Q: What is the target?

A: A CBS domain-containing protein from Haliscomenobacter, possibly just one domain of it. All structures and binding outcomes here come from computation, not experiment.

Q: The target sequence is: MKVQQILDRKLKSEILAVSPDTSVYSALEALEKHNIGALLVMEGDKLVGIFSERDYARRGILKGKFSRESFVKDLMTSPVFTVSPQAKIEECLTIMTEKHFRHLPVVDGEKVLGMISSTDLFRSILSQYQNLVSSLEGYISGRPM

The starting minibinder is: DPHLADRLPPAELRRYTRAAMRQLFERAGAPEGTIEELLSFFDRFADDDSVDPADLWRQLMSN

Predicted structure:
């Protein structure tokens, strides 16, 4: 199973981007509105970072930075580690475990395709096994497909 | 029962989610070595708060 298959299932509405000049307050509003944990940080078409609620909690709040007075570029994770859409899920599991990453941007050449999370990886693995079990049980029970 | 995620402490939900994943992999006929590897990754991600067991539990129980 490859990263492209995870992206195909997420649809574009689960991945948002902001600029480095976006206020932290606006970035937090976007995270809350879309119920997501991280945003891509884009400067034009160039990926320059990742911003997450964890970044604000660790680098902003604990250091007394106010979200209306801070910009994403001040608190984002940069530089970013990226993966290809052709990368295998096992590669991504290993990278996330060894480097303690929760999110991996997916890039093909210079084109940013989206982002995957540790939860996305497990959801895809579980969906694969659920589909396999469903097919096996339908066949064994004699139920038409 | 997908609503167990709303009633359990996080540590218990993690344990139930792990057990449900093992059962799924066994029903699919996955080799034991594969099952142990996948559960080991889950354990590491859950230790880091990199996966939310509640999301996985709801997916496992929604069928």

Where do they meet?

A: Mainly along the target's helix from Ser118 to Glu137, and at nearby Leu93, Met96, Thr97 and Arg102. The binder uses its second, third and fourth helices. Every swap is in the 63-residue binder, and higher residue numbers always belong to the target.

Q: Categorise Thr34→Asp with Arg44→Leu: affinity-enhancing, reducing or neutral?

A: Predicted neutral, so the start remains the current lead. Position 34 loses only a glancing contact with Tyr129. Arg44 rests on Thr97, which leucine merely brushes. Neither original contact seems essential.

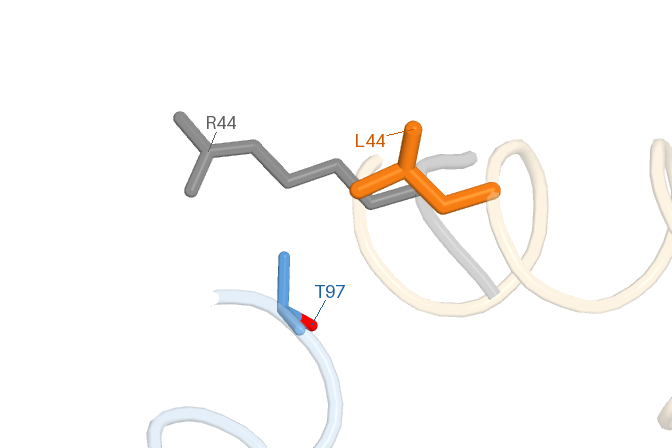
Arg44→Leu near Thr97, with the old side chain gray, the new orange and target residues blue. Here and below, any dashes link polar atoms that lie close in one sampled model; the discussion ignores those that don't recur across predictions.

Q: Is Met21→Phe with Leu38→Asp an improvement or a regression?

A: A large predicted regression, with no reliable binding pose. Met21 touches Leu126, and Leu38 covers Ile125 and Tyr129. Burying aspartate's charge there is probably costly, though phenylalanine's bulk may contribute.

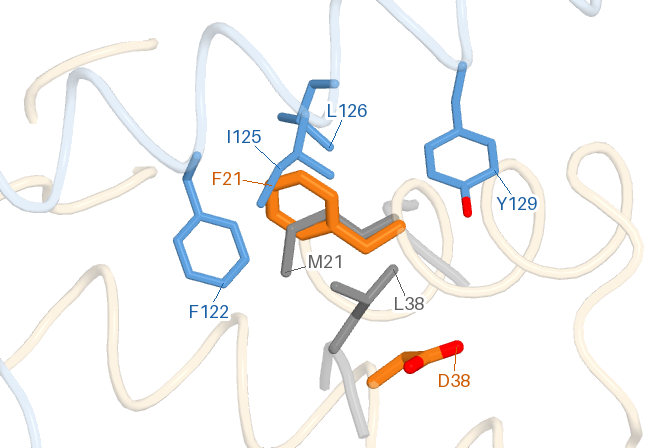
Leu38→Asp and Met21→Phe overlaid on the earlier pose, near Phe122, Ile125, Leu126 and Tyr129.

Q: Is complex formation favoured by Met21→Leu with Phe25→Trp?

A: Strongly disfavoured in the prediction, which finds no dependable complex. Both original residues meet Leu126, and Phe25 also meets Tyr129. Both stay hydrophobic, so shape may be the trouble.

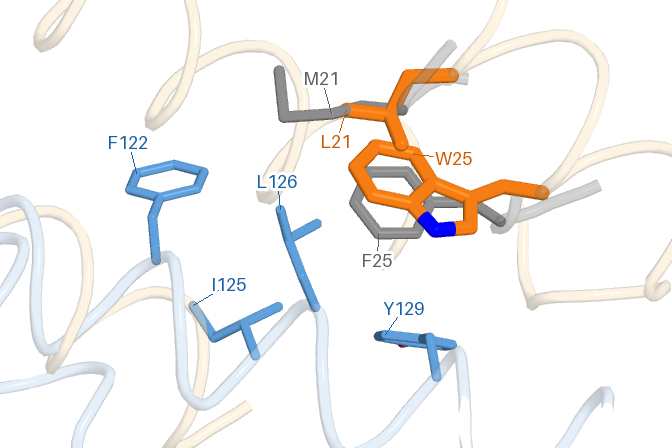
Phe25→Trp and Met21→Leu overlaid on the earlier pose, near Leu126 and Tyr129.

Q: How would you categorise Phe25→Lys, Arg44→Glu and Leu60→Ile?

A: Sharply affinity-reducing, as modelled, and the docking is uncertain. Lysine puts charge where a ring covers Leu126 and Tyr129, a plausible cause. The swaps facing Thr97 and Leu126 at 44 and 60 cannot be judged separately.

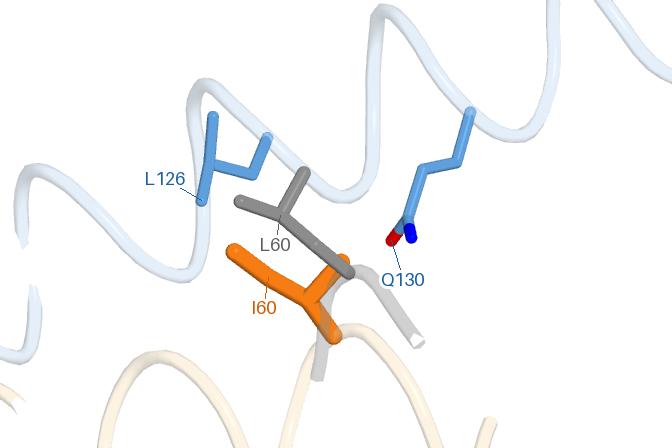
Leu60→Ile overlaid on the earlier pose, near Leu126 and Gln130.

Q: Do Phe25→Tyr, Ser50→His and Gln59→Ala improve on the current lead?

A: A large regression is predicted, without a trustworthy pose. Alanine cannot make Gln59's side-chain hydrogen bonds to Ser127, Gln130 and the Arg123 backbone. Tyrosine adds a hydroxyl at a hydrophobic contact, and histidine enlarges a loop residue skimming Arg102.

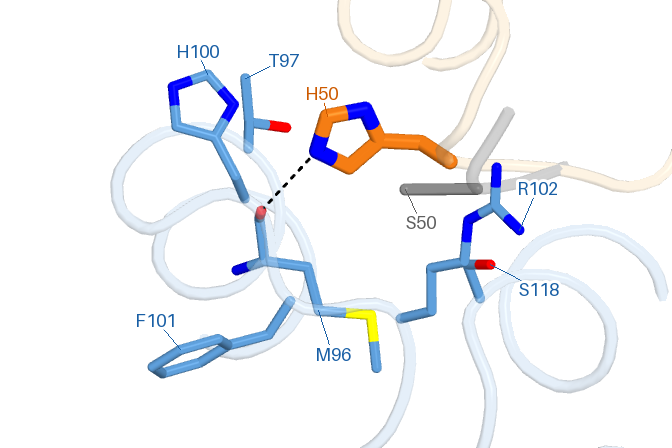
Ser50→His near His100, Arg102 and Ser118.

Q: Do Phe41→Met, Leu56→Tyr and Gln59→Asp favour the complex?

A: They are predicted to disfavour it heavily, leaving its geometry unresolved. Phe41 meets Leu93 and Phe122, while Leu56 meets Phe122 and Leu126. Tyrosine may crowd that space, and aspartate cannot donate hydrogen bonds as Gln59 does.

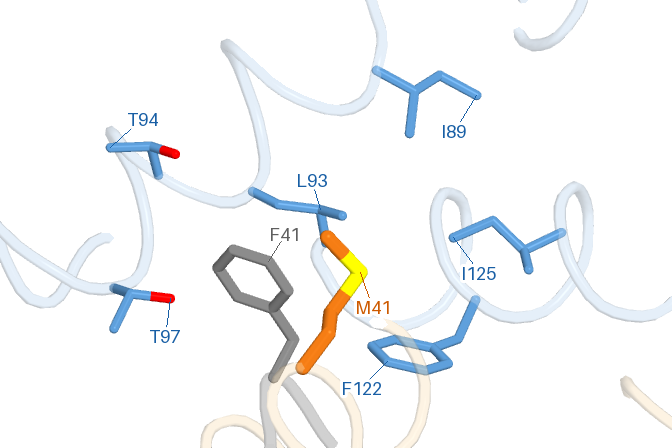
Phe41→Met overlaid on the earlier pose, near Leu93 and Phe122.

Q: Which category fits Arg27→Tyr, Val51→Thr and Leu60→Gln?

A: Strongly affinity-reducing by computation, with no credible placement. Tyrosine cannot keep Arg27's salt bridge to Glu137, and glutamine brings polarity against Leu126. Val51 only grazes Thr119.

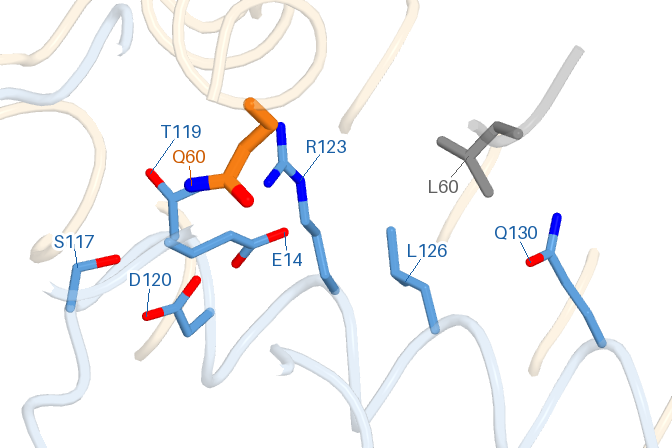
Leu60→Gln overlaid on the earlier pose, near Arg123, Leu126 and Gln130.

Q: Improvement or regression for Phe25→Glu with Ala28→Val?

A: A steep predicted regression, with no settled pose. Glutamate replaces the ring on Leu126 and Tyr129 with a charge. Ala28 nestles against Tyr129 and Leu132, where branched valine may not fit.

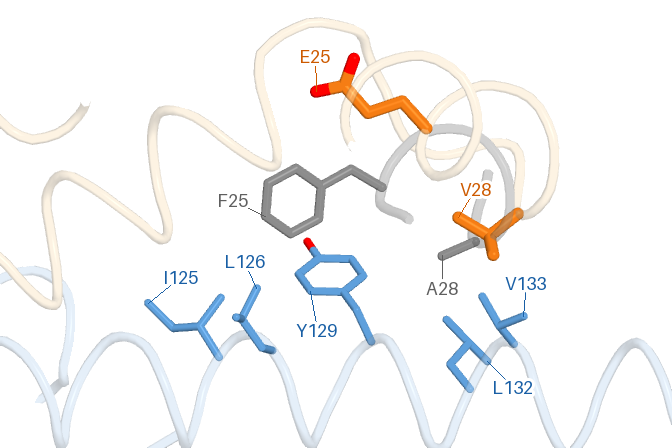
Ala28→Val and Phe25→Glu overlaid on the earlier pose, near Leu126, Tyr129 and Leu132.

Q: Is binding favoured by Phe25→Gln, Arg27→Val and Ala28→Val?

A: Greatly disfavoured, the prediction says, and no arrangement is convincing. Together they remove the ring beside Tyr129, the charge facing Glu137 and the small residue against Leu132. Any could matter.

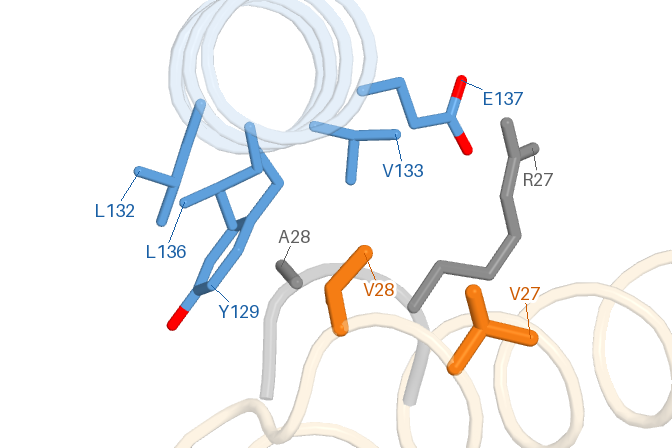
Arg27→Val and Ala28→Val overlaid on the earlier pose, near Tyr129, Leu132 and Glu137.

Q: Categorise Phe45→Leu with Leu56→Val.

A: Predicted affinity-enhancing, so this becomes the current lead. Leu45 keeps Ser118 and Phe122 but releases Leu93, Met96 and Thr97. Val56 keeps Phe122 and leaves Leu126. Meanwhile the binder's Phe41 gains Ser118 and Leu121, and its Glu37 reaches Leu93. Smaller side chains may let the helices reseat, though other contacts are lost too.

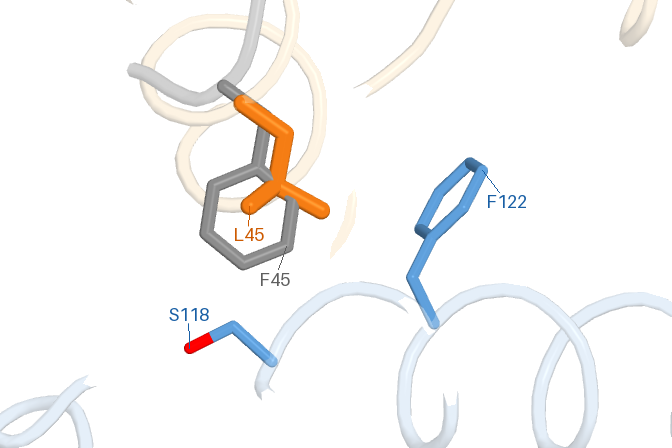
Phe45→Leu near Ser118 and Phe122, with the old binder laid onto the new pose.

Q: Is Ala28→Leu with Leu60→Ala an improvement?

A: A major predicted regression, with no reliable complex. Leucine may overfill the space beside Tyr129, while alanine probably falls short of Leu126.

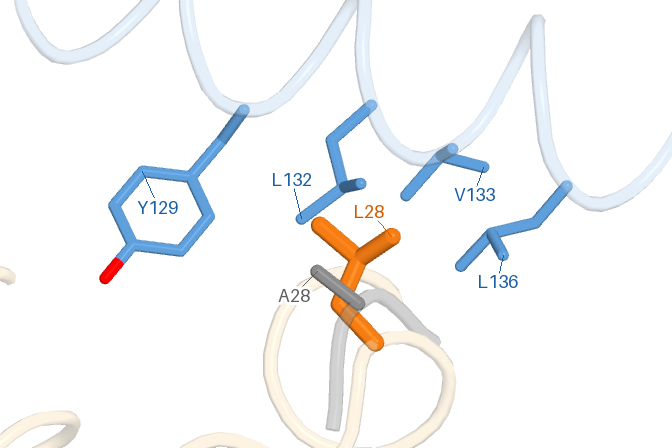
Ala28→Leu overlaid on the earlier pose, near Tyr129 and Leu132.

Q: Do Ala30→Ile, Gln59→Leu and Leu60→Tyr favour complex formation?

A: It is strongly disfavoured in the model. Ile30 still meets Tyr129, and Tyr60 keeps Leu126 while adding Ser127. But Leu59 makes no lasting contact, forfeiting the hydrogen bonds to Ser127 and Gln130, and the binder's Leu38 leaves Tyr129. The lost bonds are a likely cause.

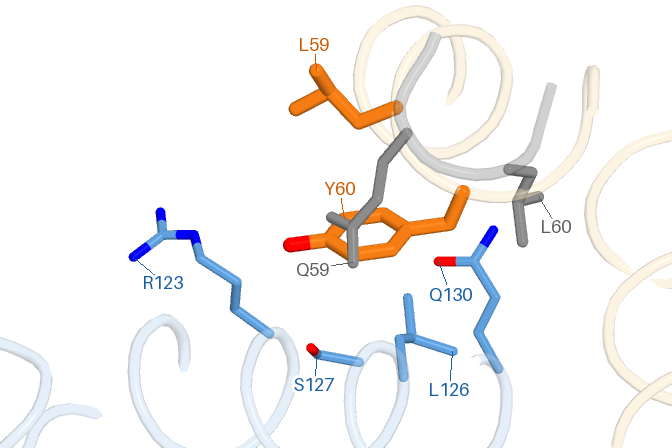
Leu60→Tyr and Gln59→Leu near Leu126, Ser127 and Gln130.

Q: How do you categorise Phe41→Ala, Arg44→Glu and Leu45→Phe?

A: Affinity-enhancing in the prediction, making this the current lead. Ala41 retains only Leu93, while the restored Phe45 spreads across Leu93, Met96, Thr97, Arg102, Ser118 and Phe122. Position 44 trades a hydrogen bond to Thr97 for one to His100 and a salt bridge with Arg102, which the binder's Ser50 also engages. Alanine may make room for the ring while glutamate complements the positive charge, but no swap is isolated.

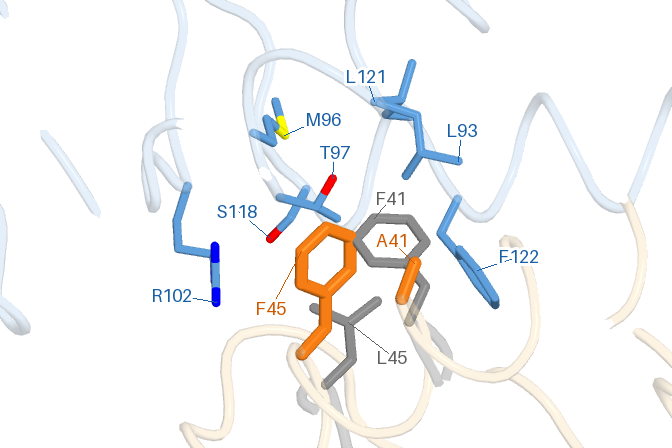
Leu45→Phe and Phe41→Ala near Leu93, Met96, Arg102 and Phe122.

Q: Is Leu24→Phe with Arg27→His an improvement or a regression?

A: A predicted regression. Phe24 keeps leucine's partners, Tyr129, Gln130 and Val133. His27 holds Val133 but loses the Glu137 salt bridge, plausibly because it is shorter and mostly uncharged. The binder's Ala28 also leaves Leu132, and Leu38 leaves Tyr129.

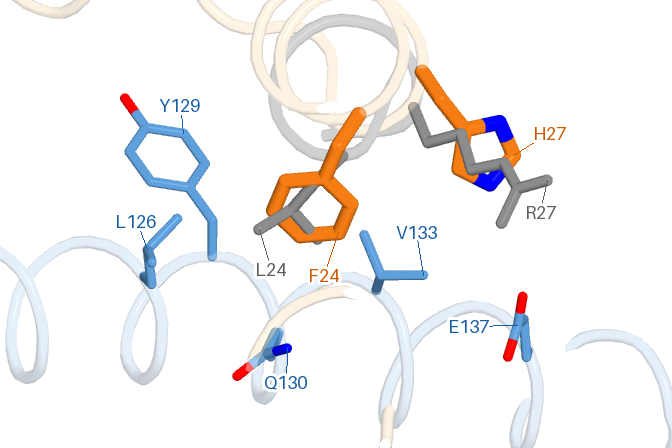
Leu24→Phe and Arg27→His near Tyr129, Val133 and Glu137.

Q: Is the complex favoured by Leu38→Lys with Leu60→Phe?

A: Heavily disfavoured by computation, with no dependable pose. Leu60 now only brushes Gln130, whereas Leu38 covers Ile125 and Tyr129. Variants with either charge at 38 fare badly, suggesting that it needs to be nonpolar.

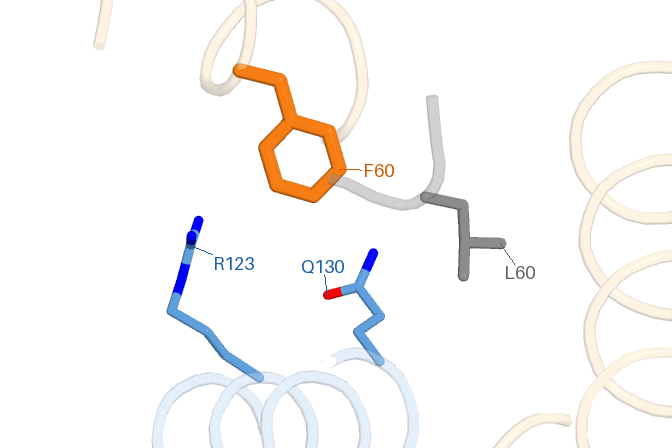
Leu60→Phe overlaid on the earlier pose, near Arg123 and Gln130.

Q: Categorise Tyr16→Arg, Glu32→Pro and Val56→Leu.

A: Predicted neutral, and the current lead stands. Positions 16 and 32 make no steady target contact before or after, and either residue at 56 meets Leu126. The binder's Ser50 loses a hydrogen bond to Ser118 without evident cost.

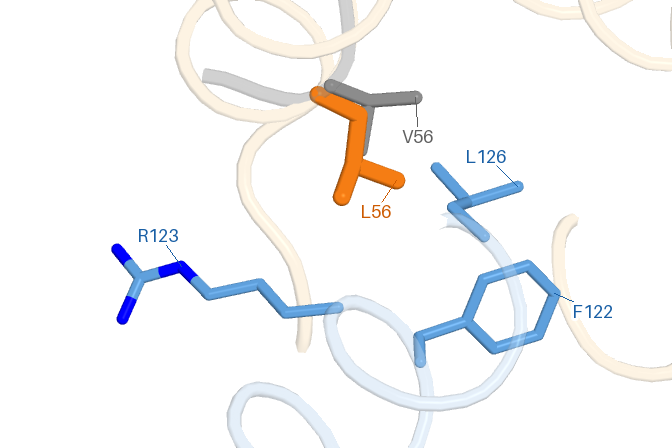
Val56→Leu near Phe122, Arg123 and Leu126.

Q: Does Phe42→Ile with Asp48→Trp improve binding?

A: A large regression is predicted, and the pose is uncertain. Asp48 forms salt bridges with the target's Arg54 and Arg102, which tryptophan cannot. Isoleucine also removes the ring resting on Phe122.

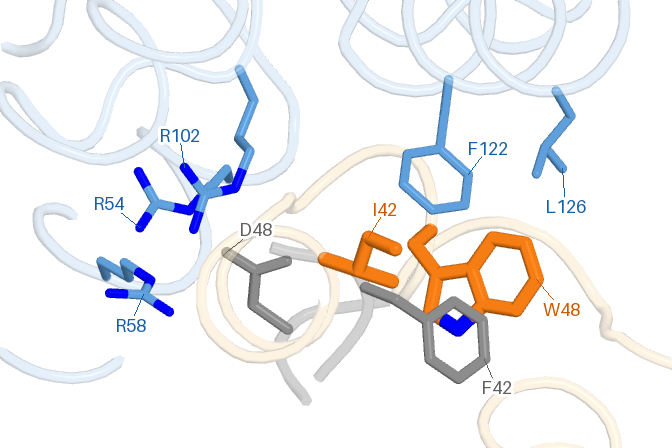
Asp48→Trp and Phe42→Ile overlaid on the earlier pose, near the target's Arg54, Arg102 and Phe122.

Q: Do Arg27→Gly and Glu44→Gln favour the complex?

A: They strongly disfavour it, as modelled. Glycine gives up Val133 and Glu137 and may loosen its helix. Uncharged Gln44 loses His100 and Arg102, just grazing Thr97. Salt bridges thus vanish at both ends of the interface.

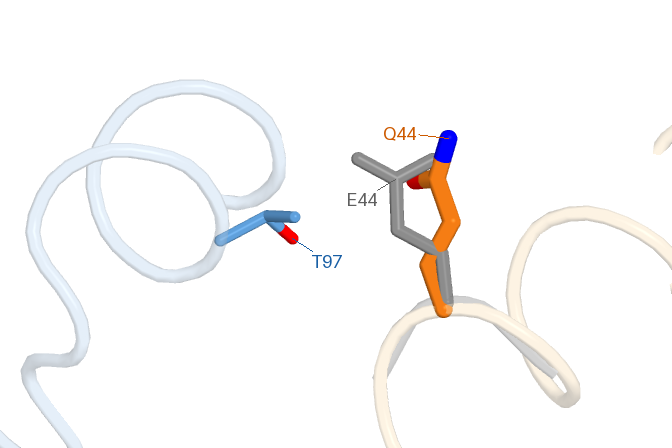
Glu44→Gln near Thr97, with the old binder laid onto the new pose.

Q: Categorise Glu32→Pro with Phe45→Met.

A: Strongly affinity-reducing in the prediction. Met45 keeps most of the ring's partners but loses Leu93 and Thr97, and the binder's Ser50 loses its hydrogen bonds to Ser118. Pro32 stays clear of the target and appears in a neutral variant, so methionine is the likelier cause. The earlier Leu45 has Phe41 beside it, so perhaps this patch needs a ring from one position or the other.

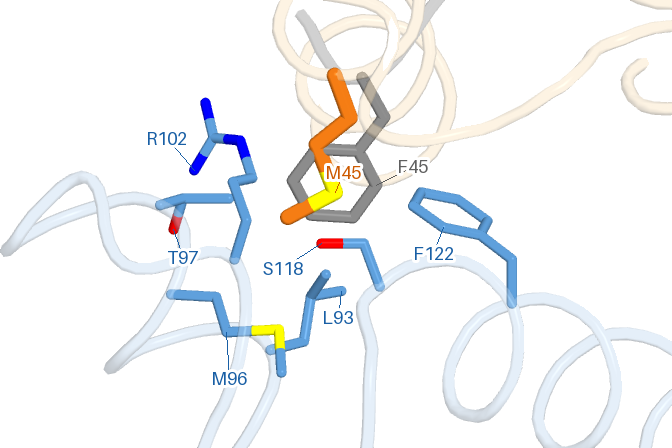
Phe45→Met near Leu93, Met96, Thr97 and Phe122.

Q: Which design is best overall?

A: The one carrying Phe41→Ala, Arg44→Glu and Leu56→Val, with Phe45 restored. It is predicted to bind far better than the start, with a confidently modelled interface.

Its sequence is: DPHLADRLPPAELRRYTRAAMRQLFERAGAPEGTIEELLSAFDEFADDDSVDPADVWRQLMSN

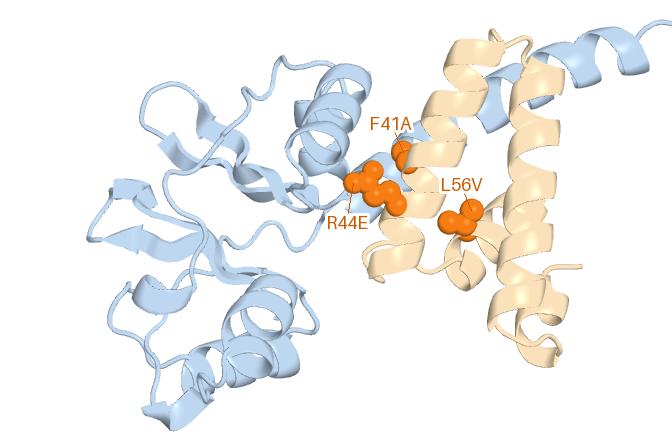
The final complex, target pale blue and binder pale orange, with side chains that differ from the start as orange spheres.

Q: What does this target want from a binder?

A: The predictions favour hydrophobic cover from Phe122 to Val133, supplied by the binder's Met21, Leu24, Phe25, Leu38, Phe42 and valine or leucine at 56, with small Ala28 against Tyr129 and Leu132. They favour Phe45 beside a small residue at 41 over Leu93, Met96 and Thr97.

Around that core they favour matched polar groups: Glu44 and Asp48 for Arg102, with Asp48 also reaching the target's Arg54, Arg27 for Glu137, Ser50 for Ser118, and Gln59 for Ser127 and Gln130.

They argue against charge at 25 or 38, replacing the ring at 25, enlarging 28, and stripping the salt bridges or Gln59's hydrogen bonds. Since every variant combines swaps, each single-position preference remains an inference.